Side-chain replacements in a nanobody against an Immunity protein 45 domain-containing protein

The starting design is a nanobody that sits on loops, strands and a helical patch of an Immunity protein 45 domain-containing protein from Hyphomicrobiales. All structures and outcomes here are computed predictions, and none has been measured.

Target sequence: MPLLTELEEPQLDRGDILRLSDNYDTGPGTGPVDLLVFDPRDDTCGLGLVVASGYKAGLILQIFPRESIHADGGLSAEWLIANWRDWFIFTYHEGSPPLEKALVLRADNRTLPQEL

Starting nanobody: QVQLQESGGGLVQAGGSLRLSCTTSGFTYNDYIISWFRQAPGEEREFVGAIKRIDGITDYADSVKGRFTISRDNAKNTFYLQMNSLKTEDTAVYYCAARYSNNLGGTSEKHYLYWGQGTQVTVSS

Structure prediction before any mutation:
């Protein structure tokens, strides 16, 4: 599981999971929260994040502006790290969640459990 | 093609009240925040308040807290700014703006991707 700061390809693609180490205005409790990278299909903006785990799962966390788009079309990791603090002011906590511990799970490395 | 349209601006005496409307269309997702900003002549655009579309939770700038109320009518896709006890320093062009988010935070105009054209409010003494 690579860190966001250590990605070989420095972008997130639609379907990728960004795992934050703490629960930031995504519901009660503590522990990791998963954010799904999605394509809003809107040429006026970049990609977005929807909450993929916990109390607020299924709700949009944020859609980012066009300047967040990496040259290869994904959500730029560099832009996200540099701008996270300005874009995420949470009503429950002061400051922004740290991204230095954020983990990335690529979409092509995920499957549903073999047994349901 | 998110569209926002303000209405309800005008001239009002100090101490009076006015209600602005923001009619919205074209949102693909319901997880959005509507905020009101205002800009007086020669000044930067400033945050007034915000409301979450999905649950109606609000937040306000200190300068308007207790005097202004934001509300919504989801069936009409319309958001309101009720302004009471108006002061001459409330004179400005008022804008509604939108961003997709489930988190209120963010009082900077750079966080909002969609904007209306603005409506003038003039408070006379």

Numbering runs sequentially along each chain, without an antibody scheme. The nanobody's third binding loop, CDR3, makes most of the contacts. Its residues 99 to 102 lie along target L59 to I63, pairing backbone with backbone, while its K110 and H111 meet the target's helical D86 and W87. From CDR1, Y29 and D31 close in on target I60. Each design adds nanobody replacements to the reference, the best design so far, which is initially the start.

With N102M, predicted affinity rises. The asparagine in CDR3 rests against target L59 and shares a backbone hydrogen bond with target I60. Methionine keeps that bond and spreads across target V51, K56, L59, I60 and L61. A flexible, nonpolar side chain probably suits this largely hydrophobic patch better than a short amide. This design becomes the reference.

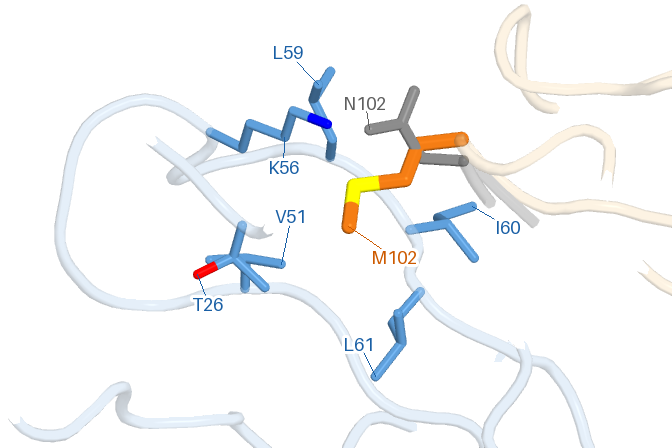
N102M near target V51, K56, L59, I60 and L61, with the old side chain gray, the new one orange and target residues blue. These views use one predicted model apiece and draw its polar contacts as dashes; the text counts only contacts that most of the models share.

Combining I57W and K110Y gives a design that ranks worse. In CDR2, tryptophan reaches target Y92, where isoleucine has no lasting contact. Tyrosine at 110, however, gives up the lysine's salt bridge to target D86 and only grazes target W87. The lost charge pair may outweigh the new contact, and neither replacement is kept.

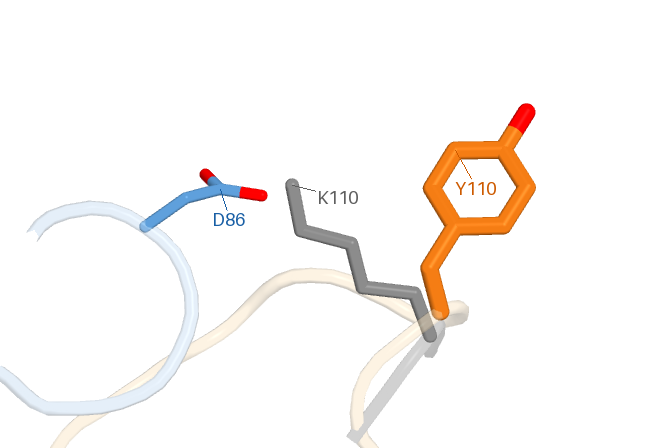
K110Y beside target D86.

With K110Q and Y114N, predicted affinity is lower. In the reference, both CDR3 positions engage acidic residues: K110 pairs with target D86, and Y114 hydrogen-bonds to target D42. Glutamine has no charge and asparagine has less reach, which could cost both interactions, but this design cannot be placed reliably on the target.

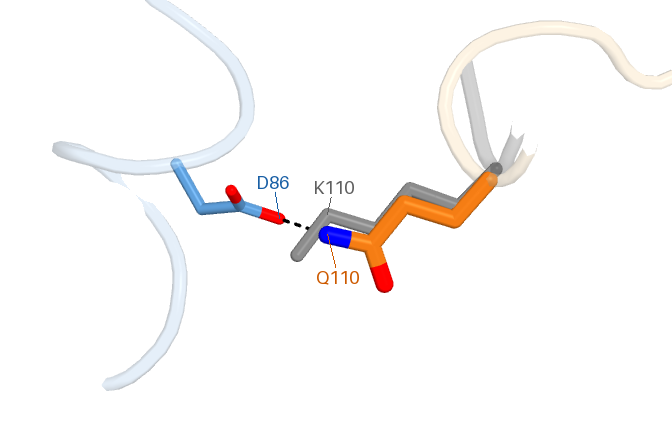
K110Q beside target D86.

The design carrying R99G and G106L ranks far better. Glycine at 99 surrenders the arginine's hydrogen bond to target Q62, while leucine at 106 settles against target W87, replacing a glycine that just brushes target I89. Nanobody Y100 and S101 now bond to target Q62, and Y100 gains a backbone bond to target I63, although M102 loses its own to target I60. Added hydrophobic contact and room for CDR3 to rearrange may both help, but their effects cannot be separated. Both enter the reference.

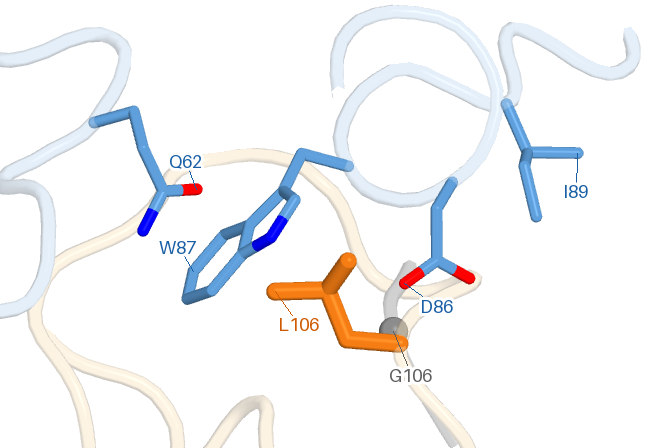
G106L among target Q62, D86, W87 and I89.

With D31F and I54V, predicted affinity falls sharply. The aspartate in CDR1 lies against target I60 and hydrogen-bonds to its backbone, whereas I54 in CDR2 has no consistent partner. The new arrangement is uncertain, though a bulky ring in place of a small hydrogen-bonding group is a plausible cause. The reference stands.

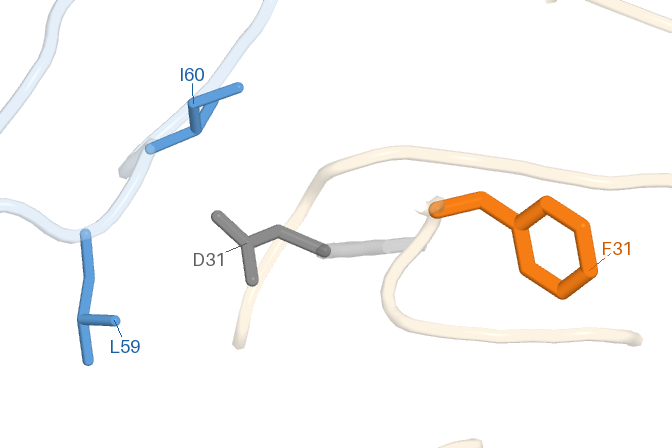
D31F next to target L59 and I60.

Y29D together with G105A ranks far worse. The tyrosine bonds to the backbone of target P40 and covers target P40, I60 and I63, a nonpolar surface that should suit aspartate poorly. The glycine only skims target I89, but alanine could restrict how CDR3 bends. No dependable binding position emerges to test either idea.

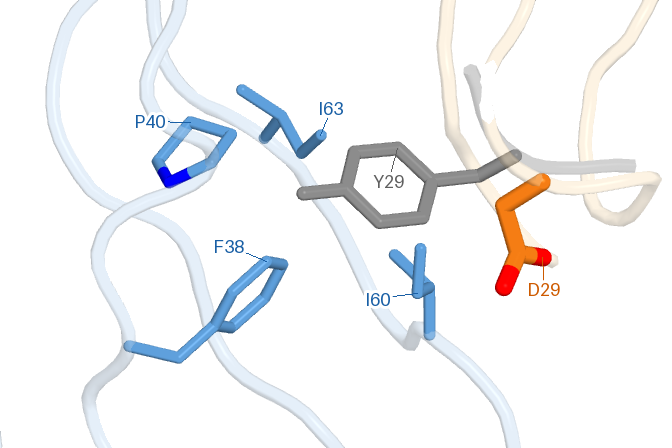
Y29D with target F38, P40, I60 and I63.

For H111K with Y114I, predicted affinity is much lower. The histidine bonds to the backbone of target D86 and leans on target W87, and in this reference the tyrosine bonds to target T44. Removing two hydrogen-bonding rings may loosen this end of CDR3, although the modelled complex is too uncertain to show it.

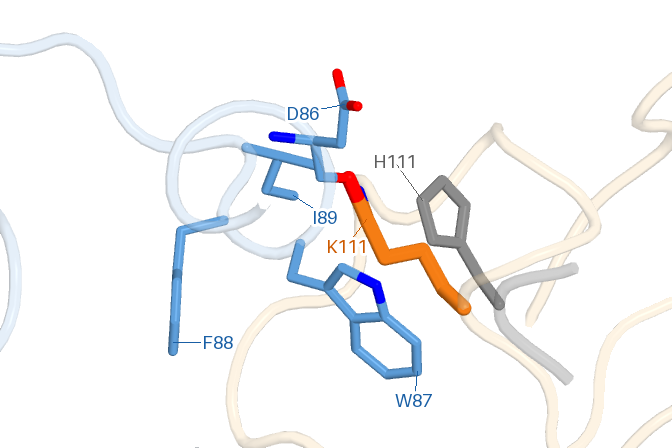
H111K near target D86, W87, F88 and I89.

The design with L106F and H111V ranks worse. Phenylalanine extends the leucine's contact from target W87 to F88 and I89. Valine still touches target W87 but cannot make the histidine's bond to the target D86 backbone, and nanobody D31 also loses its hold on target I60. The broader packing apparently does not make up for these losses.

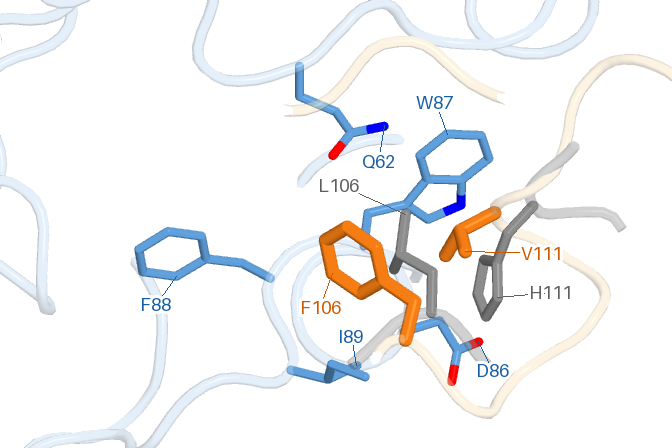
H111V and L106F around target D86, W87, F88 and I89.

When D31I accompanies Y100M, predicted affinity falls steeply. Isoleucine cannot reproduce the aspartate's side-chain hydrogen bonding at target I60. The tyrosine rests on target I63 and uses its backbone to bond to target Q62 and I63. Methionine could in principle keep those bonds, but the design has no trustworthy placement from which to judge.

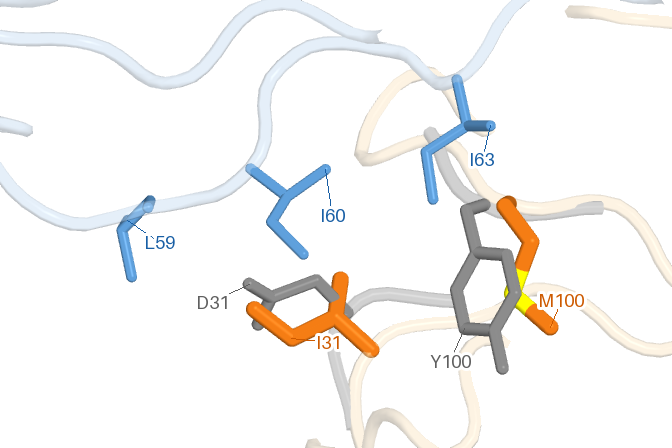
Y100M and D31I alongside target L59, I60 and I63.

S101N, made alone, ranks far worse. Like serine, asparagine hydrogen-bonds to target Q62, and it also presses against that residue. Farther away, contacts shift: nanobody Y29 and Y114 lose their bonds to target P40 and T44, respectively. This suggests a tight site where even a modestly larger side chain nudges the whole nanobody.

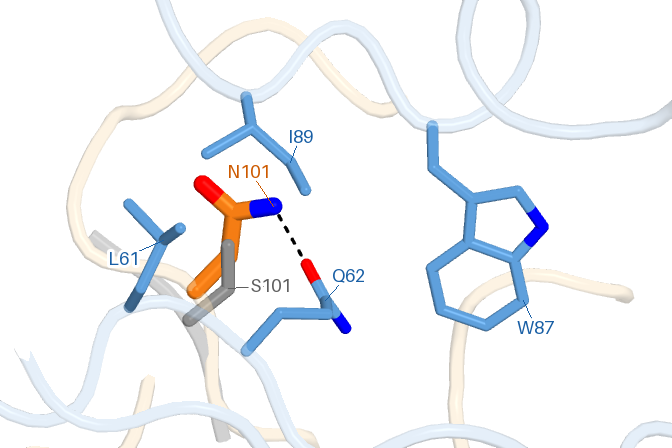
S101N amid target L61, Q62, W87 and I89.

With I54Y and H111F, predicted affinity is far lower. Tyrosine gives CDR2 a contact with target L59. Phenylalanine sits against target D86 and W87, but it lacks the ring nitrogens of histidine, and the bond to the target backbone disappears. An aromatic ring alone may be insufficient at 111, though the tyrosine could share responsibility.

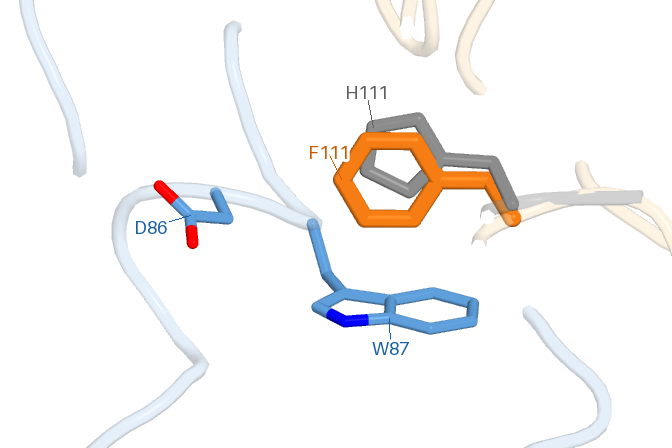
H111F beside target D86 and W87.

On its own, L106I ranks far worse. Both isomers lie against target W87, so the contacts do not explain the result. Isoleucine branches closer to the backbone, which might strain the loop. The reference keeps its leucine.

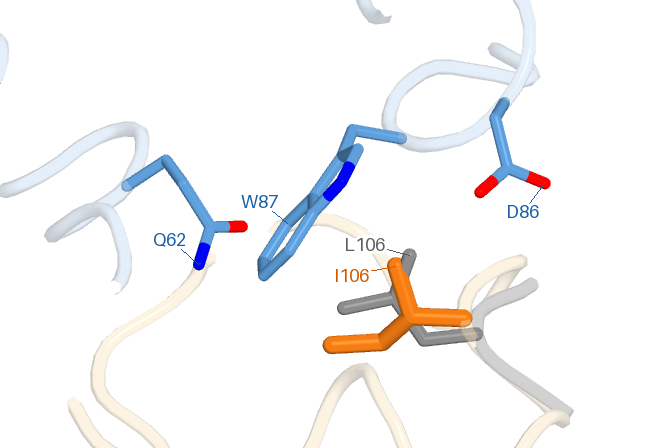
L106I near target Q62, D86 and W87.

With N103I and S108K, predicted affinity is higher. At 103, the asparagine's bond to the backbone of target W87 gives way to hydrophobic contact with target L61, I89 and F90. At 108, a serine with no stable partner becomes a lysine that forms a salt bridge with target D86, which nanobody K110 also touches. Each CDR3 replacement matches the chemistry around it, so either or both may contribute. Both are carried into the reference.

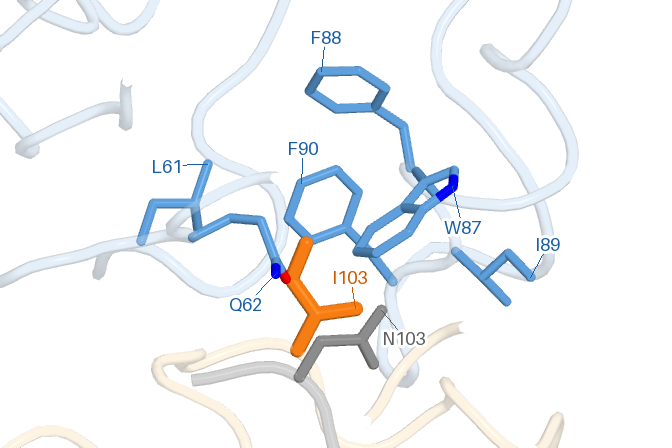
N103I among target L61, W87, I89 and F90.

Pairing D55I with Y100F makes predicted affinity fall a long way. In CDR2, isoleucine loses the aspartate's faint contact with target K56. Phenylalanine preserves the tyrosine's contacts with target Q62 and I63, yet nanobody D31 disengages from target I60. The missing negative charge or hydroxyl may matter, but the local contacts hardly account for so large a drop.

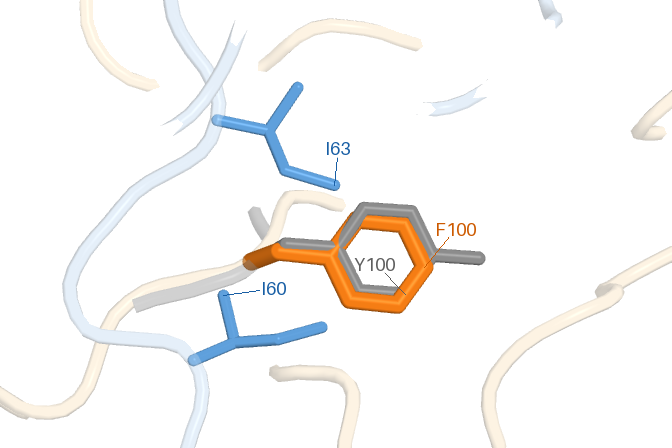
Y100F next to target I60 and I63.

The design containing L104G and H111V ranks far worse. Position 104 makes only glancing contact with the target before and after. Valine at 111 again keeps target W87 but loses the bond to target D86, and nanobody L106 comes away from W87. A more flexible loop and a missing polar anchor could both play a part.

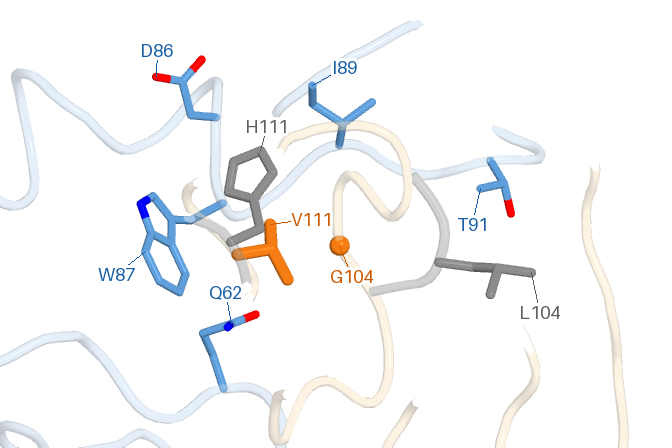
H111V and L104G with target D86, W87, I89 and T91.

For Y100Q with I103Y, predicted affinity is much lower. Glutamine removes the ring that rests on target I63, and tyrosine may be too large for the isoleucine's place among target L61, I89 and F90. Both explanations are tentative because the nanobody's position is unresolved.

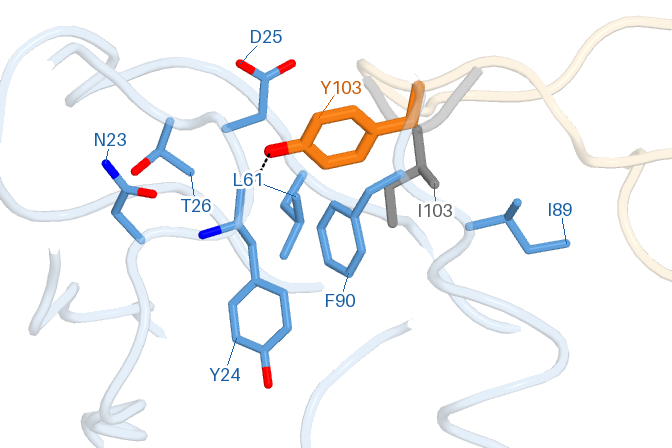
I103Y near target D25, T26, L61, I89 and F90.

S101V combined with H111I ranks far worse. Serine bonds to target Q62 and the backbone of target L61, whereas valine scarcely meets either. Isoleucine stays on target W87 without the histidine's bond to target D86, and nanobody D31 again leaves target I60. Both replacements remove hydrogen-bonding groups, a likely source of the decline.

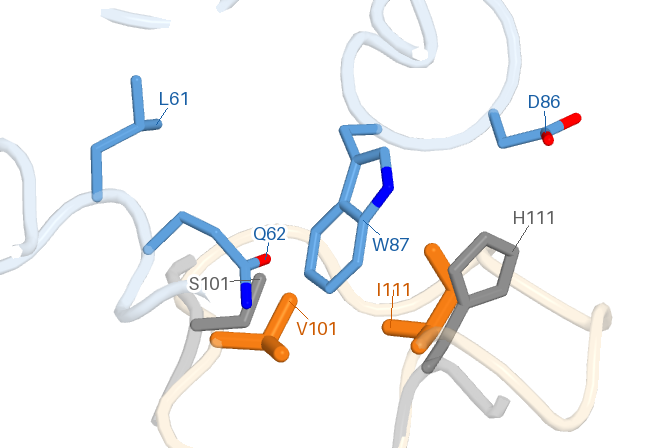
H111I and S101V around target L61, Q62, D86 and W87.

With Y100L and L104I, predicted affinity falls markedly. The tyrosine belongs to the segment paired with target Q62 and I63, while the leucine at 104 merely brushes target T91. Losing the ring or adding a branch near the backbone might disturb CDR3, but the new contacts cannot be read with confidence. The reference is unchanged.

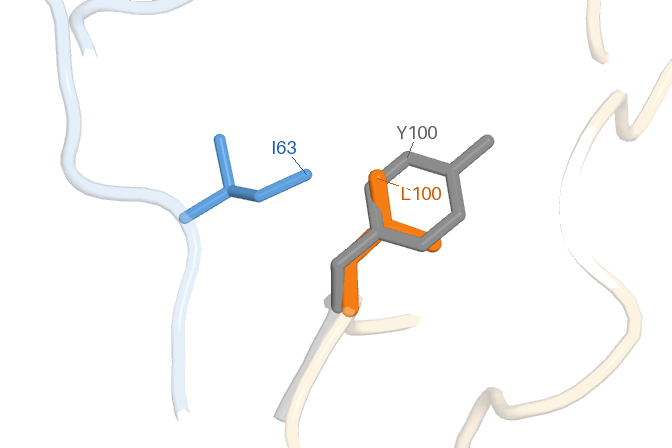
Y100L beside target I63.

The best design of the series carries R99G, N102M, N103I, G106L and S108K, all in CDR3. It ranks far better than the start, and its interface is predicted with confidence.

Final nanobody: QVQLQESGGGLVQAGGSLRLSCTTSGFTYNDYIISWFRQAPGEEREFVGAIKRIDGITDYADSVKGRFTISRDNAKNTFYLQMNSLKTEDTAVYYCAAGYSMILGLTKEKHYLYWGQGTQVTVSS

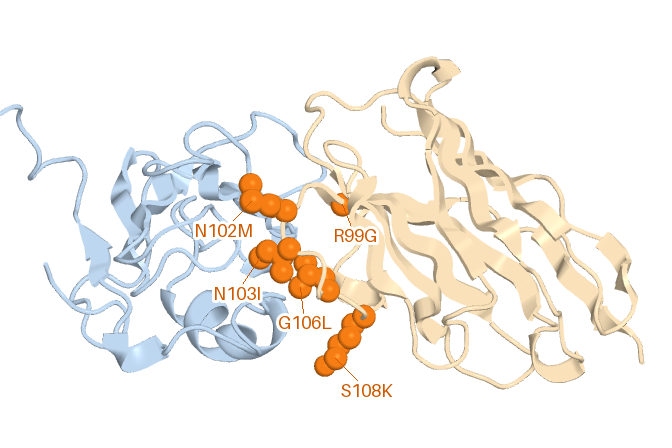
The whole final complex, with the target pale blue, the nanobody pale orange and side chains that differ from the start as orange spheres.

Against this target, the predictions favor a CDR3 that pairs its backbone with the target strand from L61 to I63 and covers the neighboring nonpolar surface. Nanobody M102 lies on target L59 and L61, I103 on target L61, I89 and F90, and L106 on target W87, with glycine accepted at 99. They also favor lysines at 108 and 110 facing target D86, and a set of hydrogen-bonding side chains on the nanobody: Y29 and D31 in CDR1, a small serine at 101, histidine at 111 and tyrosine at 114.

The clearest evidence comes from single replacements, which favor methionine at 102 and argue against asparagine at 101 and isoleucine at 106. Paired replacements suggest, less directly, keeping tyrosine at 100 and avoiding the loss of the charge at 110 or of the side chains at 29, 31 and 111 that bond to the target backbone. The predictions favor added hydrophobic contact where it fits the target's shape and leaves these polar anchors in place.